User: An exposed tryptophan marks a mostly helical site on the hemocin immunity protein from Hyphomicrobiales, the target of this 82-residue minibinder.

Target: MPKRTPPKGIAPHNGRELELMLRGDKPMALFAAEPGMDTEDVGDAHFGPIVEEGRILKFSQVDSKTSVEERCYCLPTEEWRCKLSLLIARMCRSEAAFDVFTPNDLARLEGTLLGYSKESVEAFVAHAASLKFLNPSTD

Starting binder: RKIVVFPGGEVGIELEDGTVFTAREIAKILIEFIEIFKDNPEALEKLEEMFDDPRDDLRELDKAAGDNYLLELVDKMRELRR

Modelled complex:
Amino acid sequence: MPKRTPPKGIAPHNGRELELMLRGDKPMALFAAEPGMDTEDVGDAHFGPIVEEGRILKFSQVDSKTSVEERCYCLPTEEWRCKLSLLIARMCRSEAAFDVFTPNDLARLEGTLLGYSKESVEAFVAHAASLKFLNPSTD
Amino acid sequence: RKIVVFPGGEVGIELEDGTVFTAREIAKILIEFIEIFKDNPEALEKLEEMFDDPRDDLRELDKAAGDNYLLELVDKMRELRR
């Protein structure tokens, strides 16, 4: 198991989601709130006032098995991104998404919805593939 | 899955799980999926199926919008699946 830091370009929006969205540089952010998780650990603590102002929209759903709340935030006119992201999450829980989409396909889709560049998405996909020890999957 | 009409007259489609997309949102989704999955025809087909019998539903949406834009996007997706 490598203990190295992640490669450059992996998840460059982490910790900067609200800043980038307020500048118009990021269309959507997604957070998972586990039961009992501190707001600082979820990462969306400062979104509430902006949502109340209507500058960012919020969509959410709760996974009934785990009680994790998936919280998705988008710029106005980007609601389709949140709706699609949450739909895909439900399909993954039912395993319906895996009949056609590979894990790499899903990573590309989610990264694109979050506003990551194609370069960042492909770097993440390549990094994840390198972590499959010794026997890369064709799946 | 069914055609829905919003206050103000915009049209959309409701999926079996209750998710609703407007015609404009469907166009944005199709454009992104075409770009992302141009080399994965099974993923394009699955996207099309998510909107249920989309040829008929998309024709109804285009008629309501006075356009044929969604049908053109579906035709492009079908060309990529060959």
């Amino acid at each position: 198991m490598p203990k190295r830091t992640p490669p450059k370009g992996i998840a460059p929006h982490n910790g900067r989601e609200l800043e980038l969205m307020l500048r118009g540089d990021k269309p959507m952010a997604l957070f998972a709130a586990e039961p009992g998780m501190d707001t600082e650990d979820v990462g969306d603590a400062h979104f509430g006032p902006i949502v109340e102002e209507g500058r960012i929209l919020k969509f959410s759903q709760v996974d009934s098995k785990t009680s994790v709340e998936e919280r998705c935030y988008c710029l106005p006119t980007e609601e389709w991104r949140c709706k699609l992201s949450l739909l895909i999450a439900r399909m993954c829980r039912s395993e319906a998404a895996f009949d056609v989409f590979t894990p790499n396909d899903l990573a590309r889709l989610e990264g694109t919805l979050l506003g990551y560049s194609k370069e960042s998405v492909e770097a993440f996909v390549a990094h994840a593939a390198s972590l499959k020890f010794l026997n890369p999957s064709t799946d | 899955r069914k055609i829905v009409v919003f206050p103000g007259g915009e049209v959309g489609i409701e999926l079996e799980d209750g998710t609703v997309f407007t015609a404009r949102e469907i166009a944005k989704i199709l454009i992104e999926f075409i770009e992302i999955f141009k080399d994965n025809p099974e993923a394009l087909e699955k996207l099309e199926e998510m909107f249920d019998d989309p040829r008929d539903d998309l024709r109804e949406l285009d008629k309501a919008a006075g356009d044929n834009y969604l049908l053109e996007l579906v035709d492009k997706m079908r060309e990529l699946r060959r």

How do they meet?

Advisor: Every structure and binding outcome here comes from prediction, with nothing measured. The binder's first helix covers target Trp80 and Leu84 and reaches Phe101 and Leu109. Its third strand runs beside target Lys83, and its second helix meets target Val100.

User: Is Ile29→Val likely to make the binder stickier toward the target?

Advisor: No, likely unchanged, so the starting design remains the current lead. Valine is a carbon shorter but still rests against target Trp80 and Leu84 from the first helix, suggesting that the extra carbon adds little.

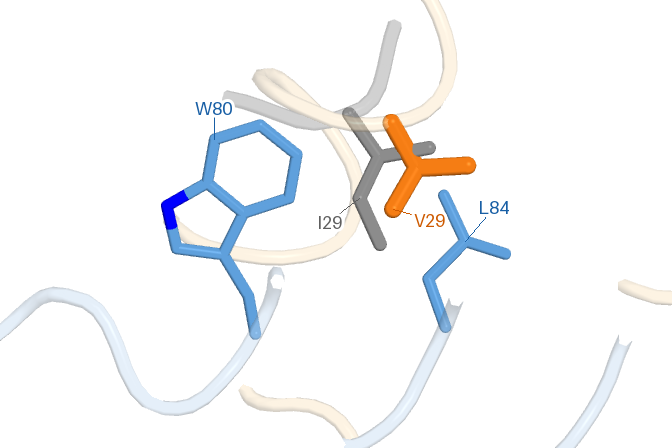
Ile29→Val beside target Trp80 and Leu84, with the old side chain gray, the new one orange and target residues blue. Each close-up shows one of several predicted models, with close polar atoms joined by dashes; the discussion ignores those that don't recur across predictions.

User: Does Glu32→Ala leave binding intact?

Advisor: Yes, and it improves predicted binding, making this variant the current lead. Both side chains touch target Trp80 from the first helix, but a methyl group may suit that ring better than a carboxylate, which prefers water. Elsewhere, binder Leu47 gains contact with target Val100, while binder Ala43 leaves target Phe101.

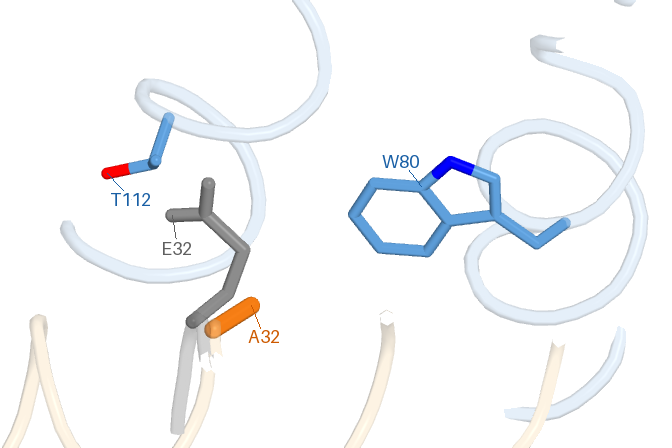
Glu32→Ala beside target Trp80 and Thr112.

User: Does Phe21→Tyr render the binder less effective at binding?

Advisor: Yes, it is predicted to be far less effective. In the current lead, this third-strand phenylalanine lies against target Lys83 and Leu87. Tyrosine adds a hydrogen bond to the Lys83 backbone but loses Leu87. Binder Thr19 also loses its hydrogen bond to target Arg90, and binder Leu47 leaves target Val100. Accommodating the hydroxyl may shift the surrounding interface.

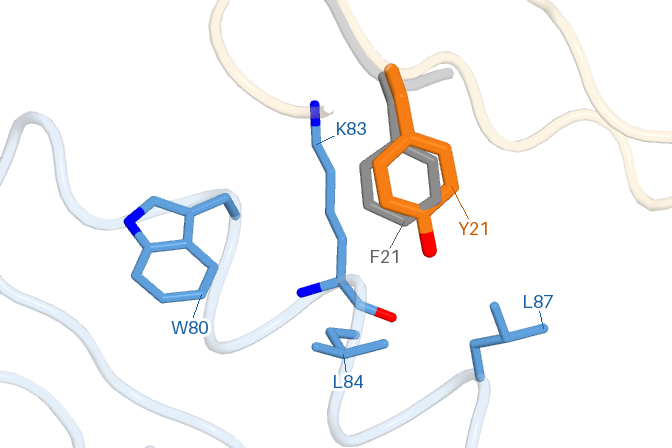
Phe21→Tyr beside target Trp80, Lys83, Leu84 and Leu87.

User: Estimate whether Phe21→Ile improves, impairs or maintains binding.

Advisor: It likely impairs it. Isoleucine only grazes target Lys83 and misses Leu87, and binder Thr19 again loses its hydrogen bond. Hydrophobicity apparently cannot substitute for the ring's reach.

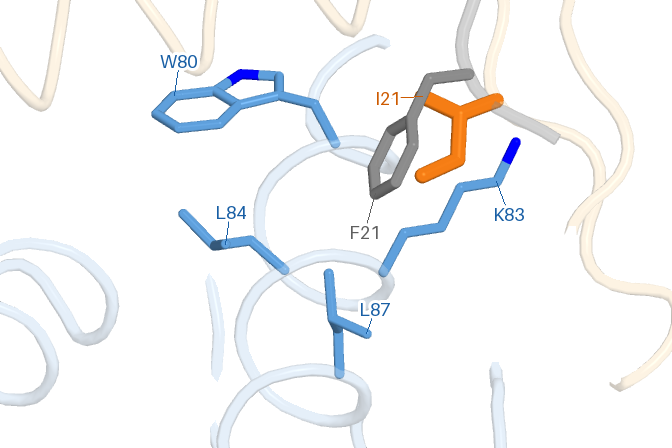
Phe21→Ile beside target Trp80, Lys83, Leu84 and Leu87.

User: Is Phe21→Val likely to make the binder stickier?

Advisor: No, likely far less sticky. Valine gives up the same contacts as isoleucine. Being smaller still, it probably leaves a larger gap beside target Lys83 and Leu87, and binder Phe21 stays.

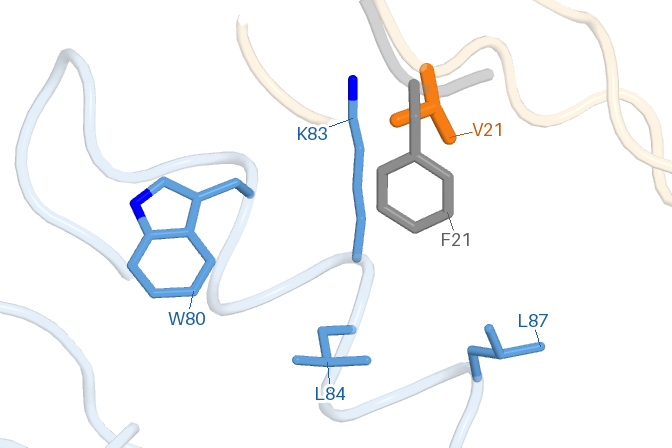
Phe21→Val beside target Trp80, Lys83, Leu84 and Leu87.

User: Does Glu25→Ala leave binding intact?

Advisor: No, it severely impairs predicted binding. Despite the nearby negative charge of target Glu79, this first-helix glutamate forms a salt bridge with target Lys83, hydrogen-bonds to the target Trp80 backbone and nestles against both. Alanine merely brushes Trp80, and binder Lys28 loses its hydrogen bond to the target Thr77 backbone. The glutamate looks like an anchor.

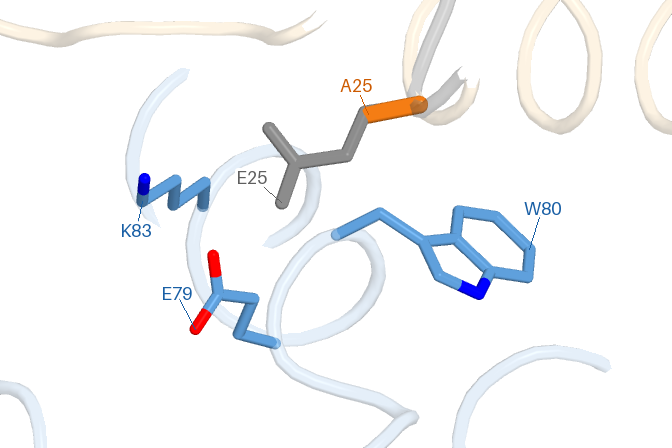
Glu25→Ala beside target Glu79, Trp80 and Lys83.

User: Does Thr19→Arg/Asn40→Asp render the binder less effective?

Advisor: Yes, far less effective in the prediction, with no reliable bound arrangement. Binder Thr19, on the third strand, hydrogen-bonds to target Arg90, and binder Asn40, in a loop, to target Asp105. Each replacement would bring like charges together, so repulsion is plausible, though their effects cannot be separated.

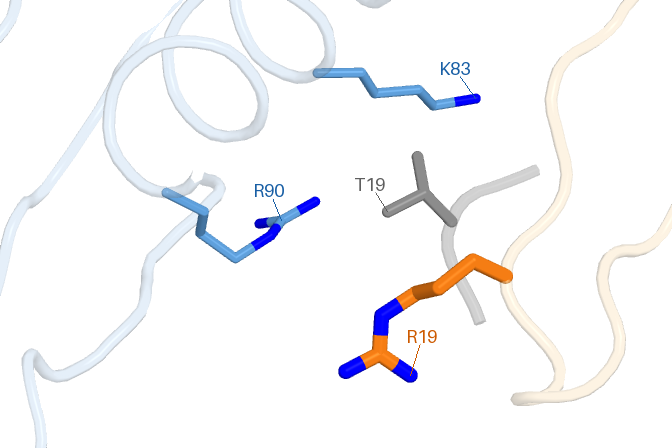
Thr19→Arg superimposed on the earlier design's pose, beside target Lys83 and Arg90.

User: Estimate whether Glu25→Asp/Ile36→Met improves, impairs or maintains binding.

Advisor: It likely maintains it, and neither replacement is carried forward. Aspartate keeps the salt bridge to target Lys83. It loses the hydrogen bond to target Trp80 but also avoids target Glu79, possibly an even trade. Farther along the first helix, methionine covers target Leu109 and Thr112 as isoleucine does.

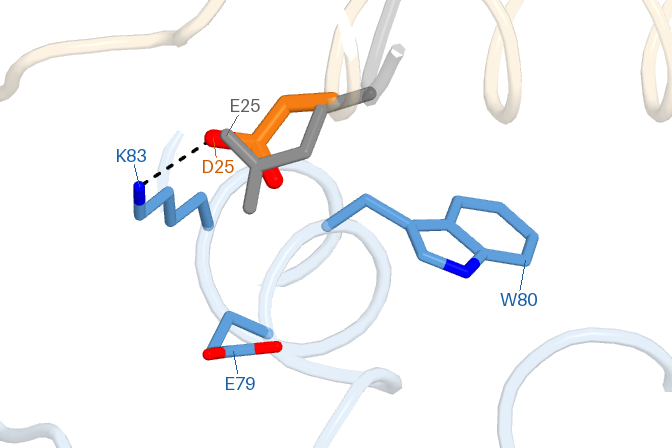
Glu25→Asp beside target Glu79, Trp80 and Lys83.

User: Is Val20→Trp/Lys28→Trp likely to make the binder stickier?

Advisor: No, likely much less sticky, and its placement is uncertain. In the current lead, the backbone of third-strand Val20 hydrogen-bonds to target Lys83, while first-helix Lys28 meets target Thr77 and Trp80. Either bulky ring might disturb this close fit.

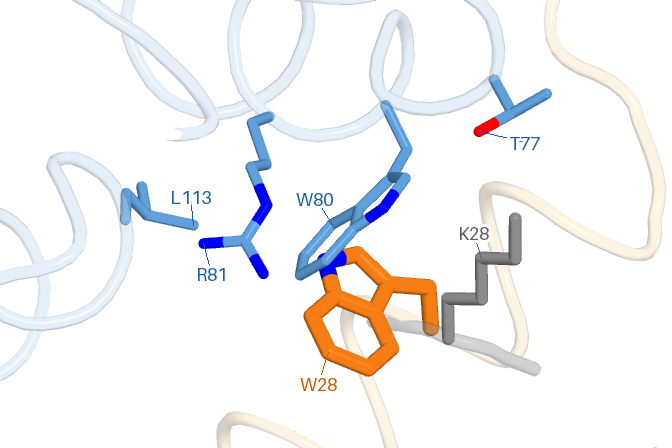
Lys28→Trp superimposed on the earlier design's pose, beside target Thr77, Trp80, Arg81 and Leu113.

User: Does Thr19→Arg/Ile36→Glu leave binding intact?

Advisor: No, predicted binding falls sharply, and no convincing complex emerges. Arginine would again face target Arg90, while glutamate would put a charge where binder Ile36 covers target Leu109 and Thr112. Repulsion, charge burial or both could be responsible.

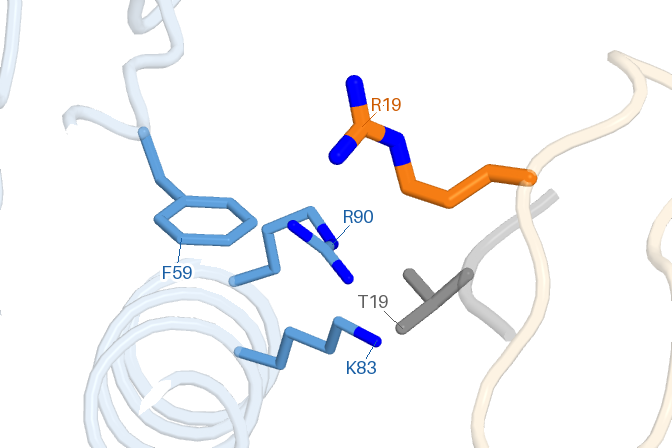
Thr19→Arg superimposed on the earlier design's pose, beside target Phe59, Lys83 and Arg90.

User: Does Glu35→Leu/Lys46→Leu render the binder less effective?

Advisor: Yes, it is expected to be much less effective, with no dependable placement. Binder Glu35, on the first helix, has no lasting target contact, while second-helix Lys46 leans on target Val100. Leucine could seemingly do likewise, so the contacts do not explain the loss.

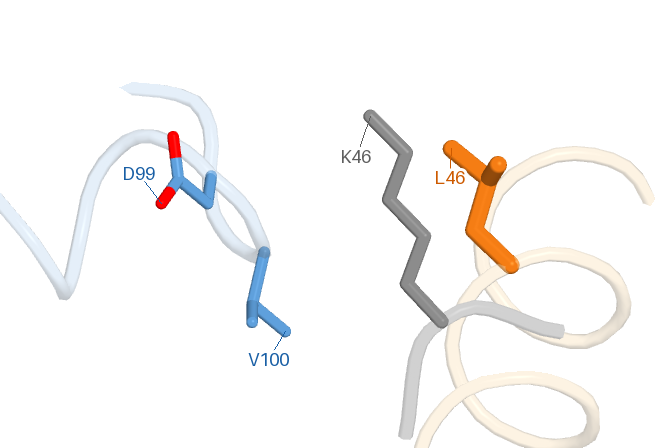
Lys46→Leu superimposed on the earlier design's pose, beside target Asp99 and Val100.

User: Estimate whether Ile29→Arg/Ala32→Leu improves, impairs or maintains binding.

Advisor: It likely impairs it greatly, leaving the bound position unresolved. Both binder positions face target Trp80, and Ile29 also touches target Leu84. Arginine would bring charge into this hydrophobic patch and leucine might crowd it, but neither is tested alone.

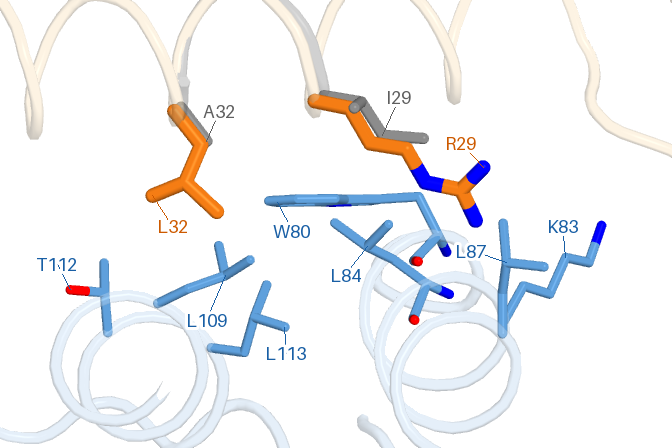
Ile29→Arg/Ala32→Leu superimposed on the earlier design's pose, near target residues including Trp80, Leu84 and Leu109.

User: Is Phe37→Tyr/Lys46→His likely to make the binder stickier?

Advisor: No, likely far less sticky, and it sits differently. First-helix Phe37 rests on target Phe101 and Asp105, whereas tyrosine hydrogen-bonds to target Thr112. Binder position 46 trades target Val100 for a glancing touch on target Arg108. The new contacts seem a poor exchange for the lost packing, whichever replacement drives the shift.

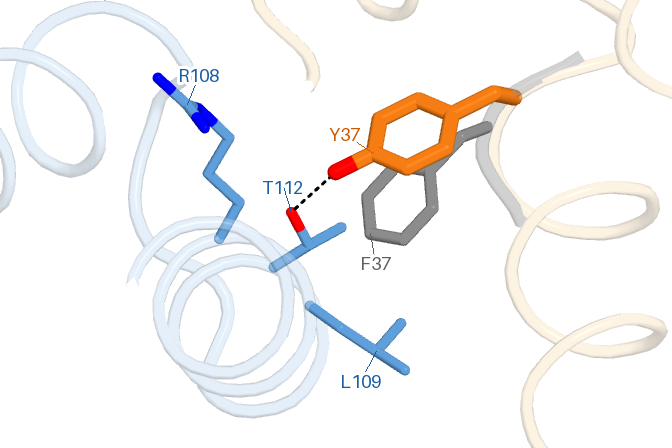
Phe37→Tyr beside target Arg108, Leu109 and Thr112, with the old binder superimposed on the new pose.

User: Does Glu25→Phe leave binding intact?

Advisor: No, modelled binding is badly impaired, with no trustworthy arrangement. Phenylalanine can supply neither the salt bridge to target Lys83 nor a side-chain hydrogen bond to target Trp80. Together with alanine and aspartate, this suggests that the position needs negative charge.

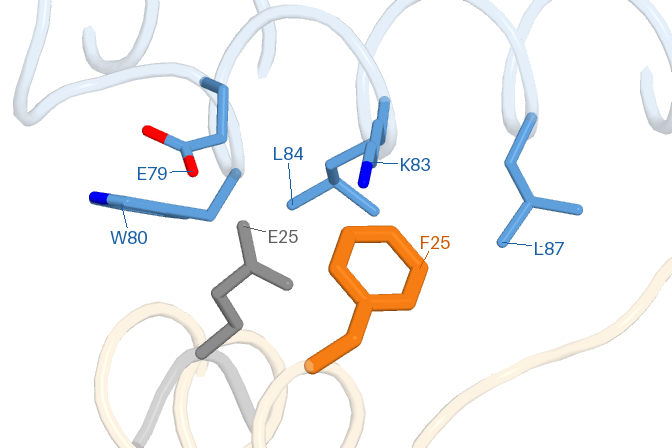
Glu25→Phe near target residues including Glu79, Trp80 and Lys83.

User: Does Glu25→Tyr/Leu47→Val render the binder less effective?

Advisor: Yes, far less effective by prediction, and where it sits is unclear. Tyrosine removes the charge paired with target Lys83, which fits the earlier losses at this position. Shortening second-helix Leu47, which reaches target Val100 and Phe101, may also contribute.

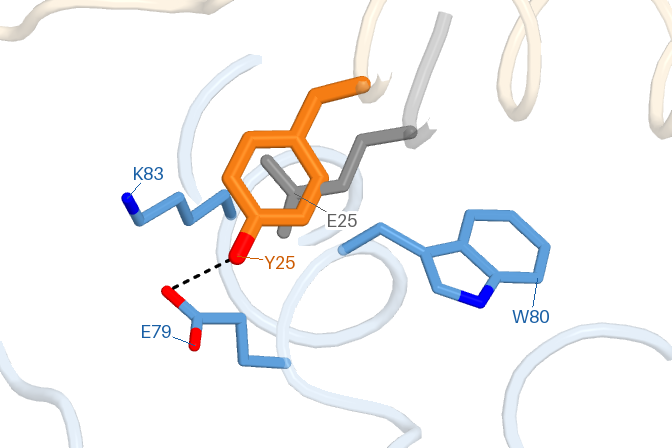
Glu25→Tyr beside target Glu79, Trp80 and Lys83.

User: Estimate whether Phe6→Leu/Ile29→Val improves, impairs or maintains binding.

Advisor: It likely improves it, and both replacements join Ala32 in the current lead. Valine preserves the contacts with target Trp80 and Leu84, while first-strand position 6 makes no steady target contact before or after, so the gain is unexplained. Ile29→Val is neutral in the starting design, hinting at internal repacking involving Leu6, but no variant isolates that replacement.

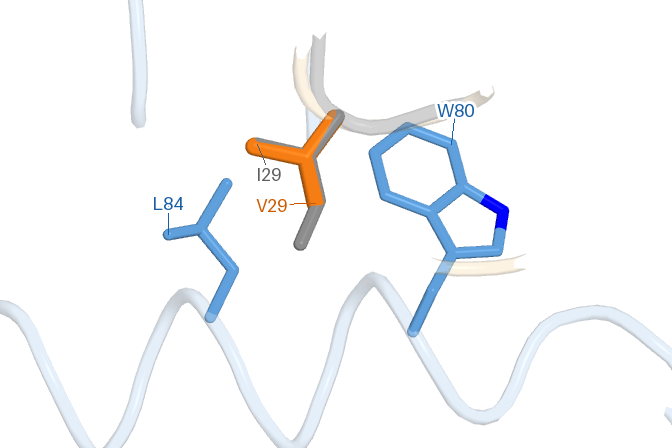
Ile29→Val beside target Trp80 and Leu84.

User: Is Ile13→Leu/Asp67→Arg likely to make the binder stickier?

Advisor: No, likely much less sticky. Neither second-strand position 13 nor loop position 67 consistently touches the target, before or after. Yet binder Leu15 loses target Leu87, and binder Phe21 loses target Leu84 and Leu87, although binder Ala43 regains target Phe101. The harm appears indirect.

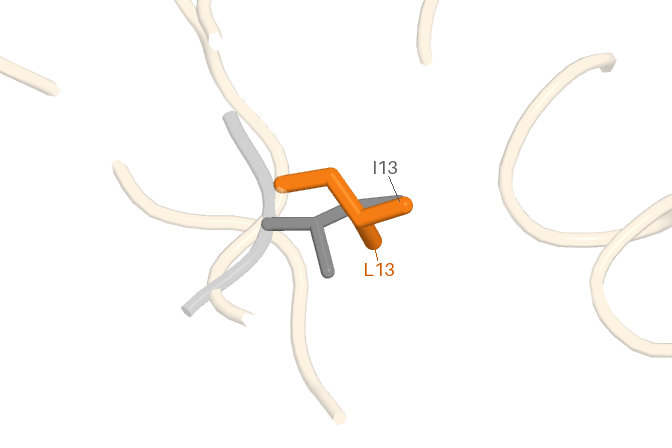
Ile13→Leu, with no target residue near enough to show.

User: Does Asp67→Arg alone leave binding intact?

Advisor: No, it is enough to impair predicted binding severely. The position still has no stable target contact. Binder Glu25 loses its packing against target Lys83 and binder Leu47 leaves target Val100, while binder Met50 gains target Met91. Reversing the charge may unsettle the binder, but the contacts give no clear cause.

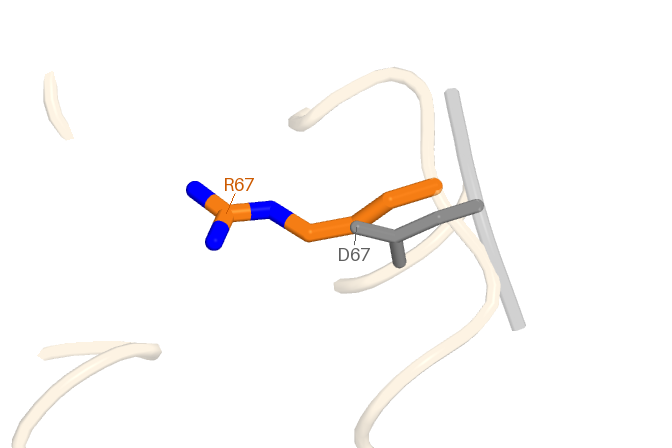
Asp67→Arg, with no target residue near enough to show.

User: Does Asp17→Tyr/Ile36→Tyr render the binder less effective?

Advisor: Yes, computed binding is far weaker, with no well-defined complex. Replacing binder Asp17 removes a loop's salt bridge to target Arg90, and a rigid ring at position 36 may fit poorly against target Leu109 and Thr112. Either could matter.

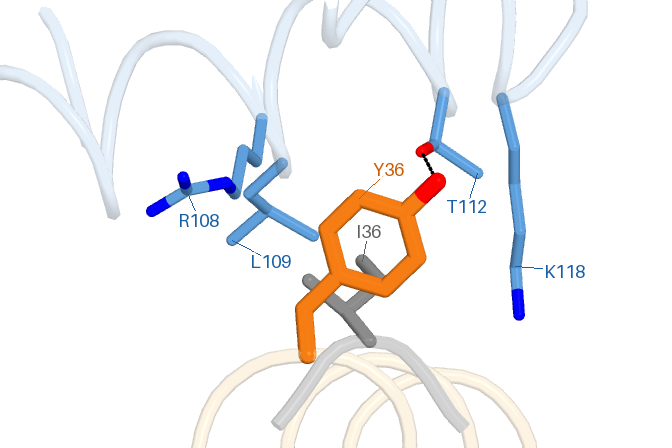
Ile36→Tyr superimposed on the earlier design's pose, beside target Arg108, Leu109, Thr112 and Lys118.

User: Which design is best overall?

Advisor: The Phe6→Leu/Ile29→Val/Glu32→Ala variant is predicted to bind far better than the start, with a confidently modelled interface.

Final binder: RKIVVLPGGEVGIELEDGTVFTAREIAKVLIAFIEIFKDNPEALEKLEEMFDDPRDDLRELDKAAGDNYLLELVDKMRELRR

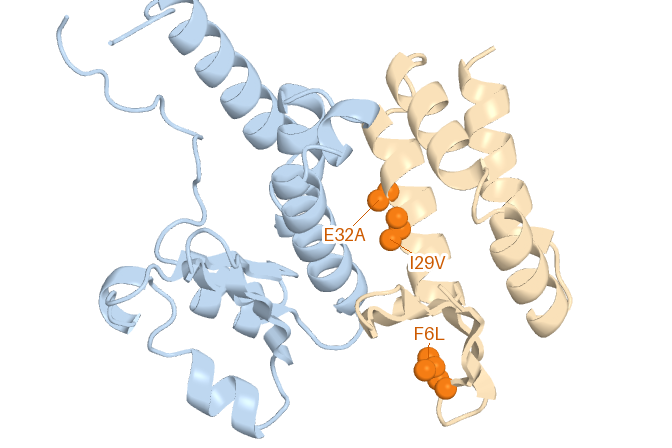
The final complex, with the target pale blue, the binder pale orange and side chains differing from the start as orange spheres.

User: What does this target want from a binder?

Advisor: The predictions favor compact nonpolar side chains around target Trp80: alanine at binder position 32, and valine or isoleucine at 29. They favor an acid at 25 for target Lys83, and phenylalanine at 21 for the surface formed by target Lys83, Leu84 and Leu87.

Evidence from paired replacements is less direct. It supports binder Asp17 and Thr19 near target Arg90, isoleucine or methionine at 36 against target Leu109, and binder Phe37, Lys46 and Leu47 over the target's Val100 and Phe101 loop. Away from the interface, the predictions favor keeping binder Asp67 and including Leu6 when Val29 is present.

They argue against removing the charge at 25, shrinking Phe21 or giving it a hydroxyl. More tentatively, they disfavor positive charge facing target Arg90 and any charge buried in the hydrophobic patches.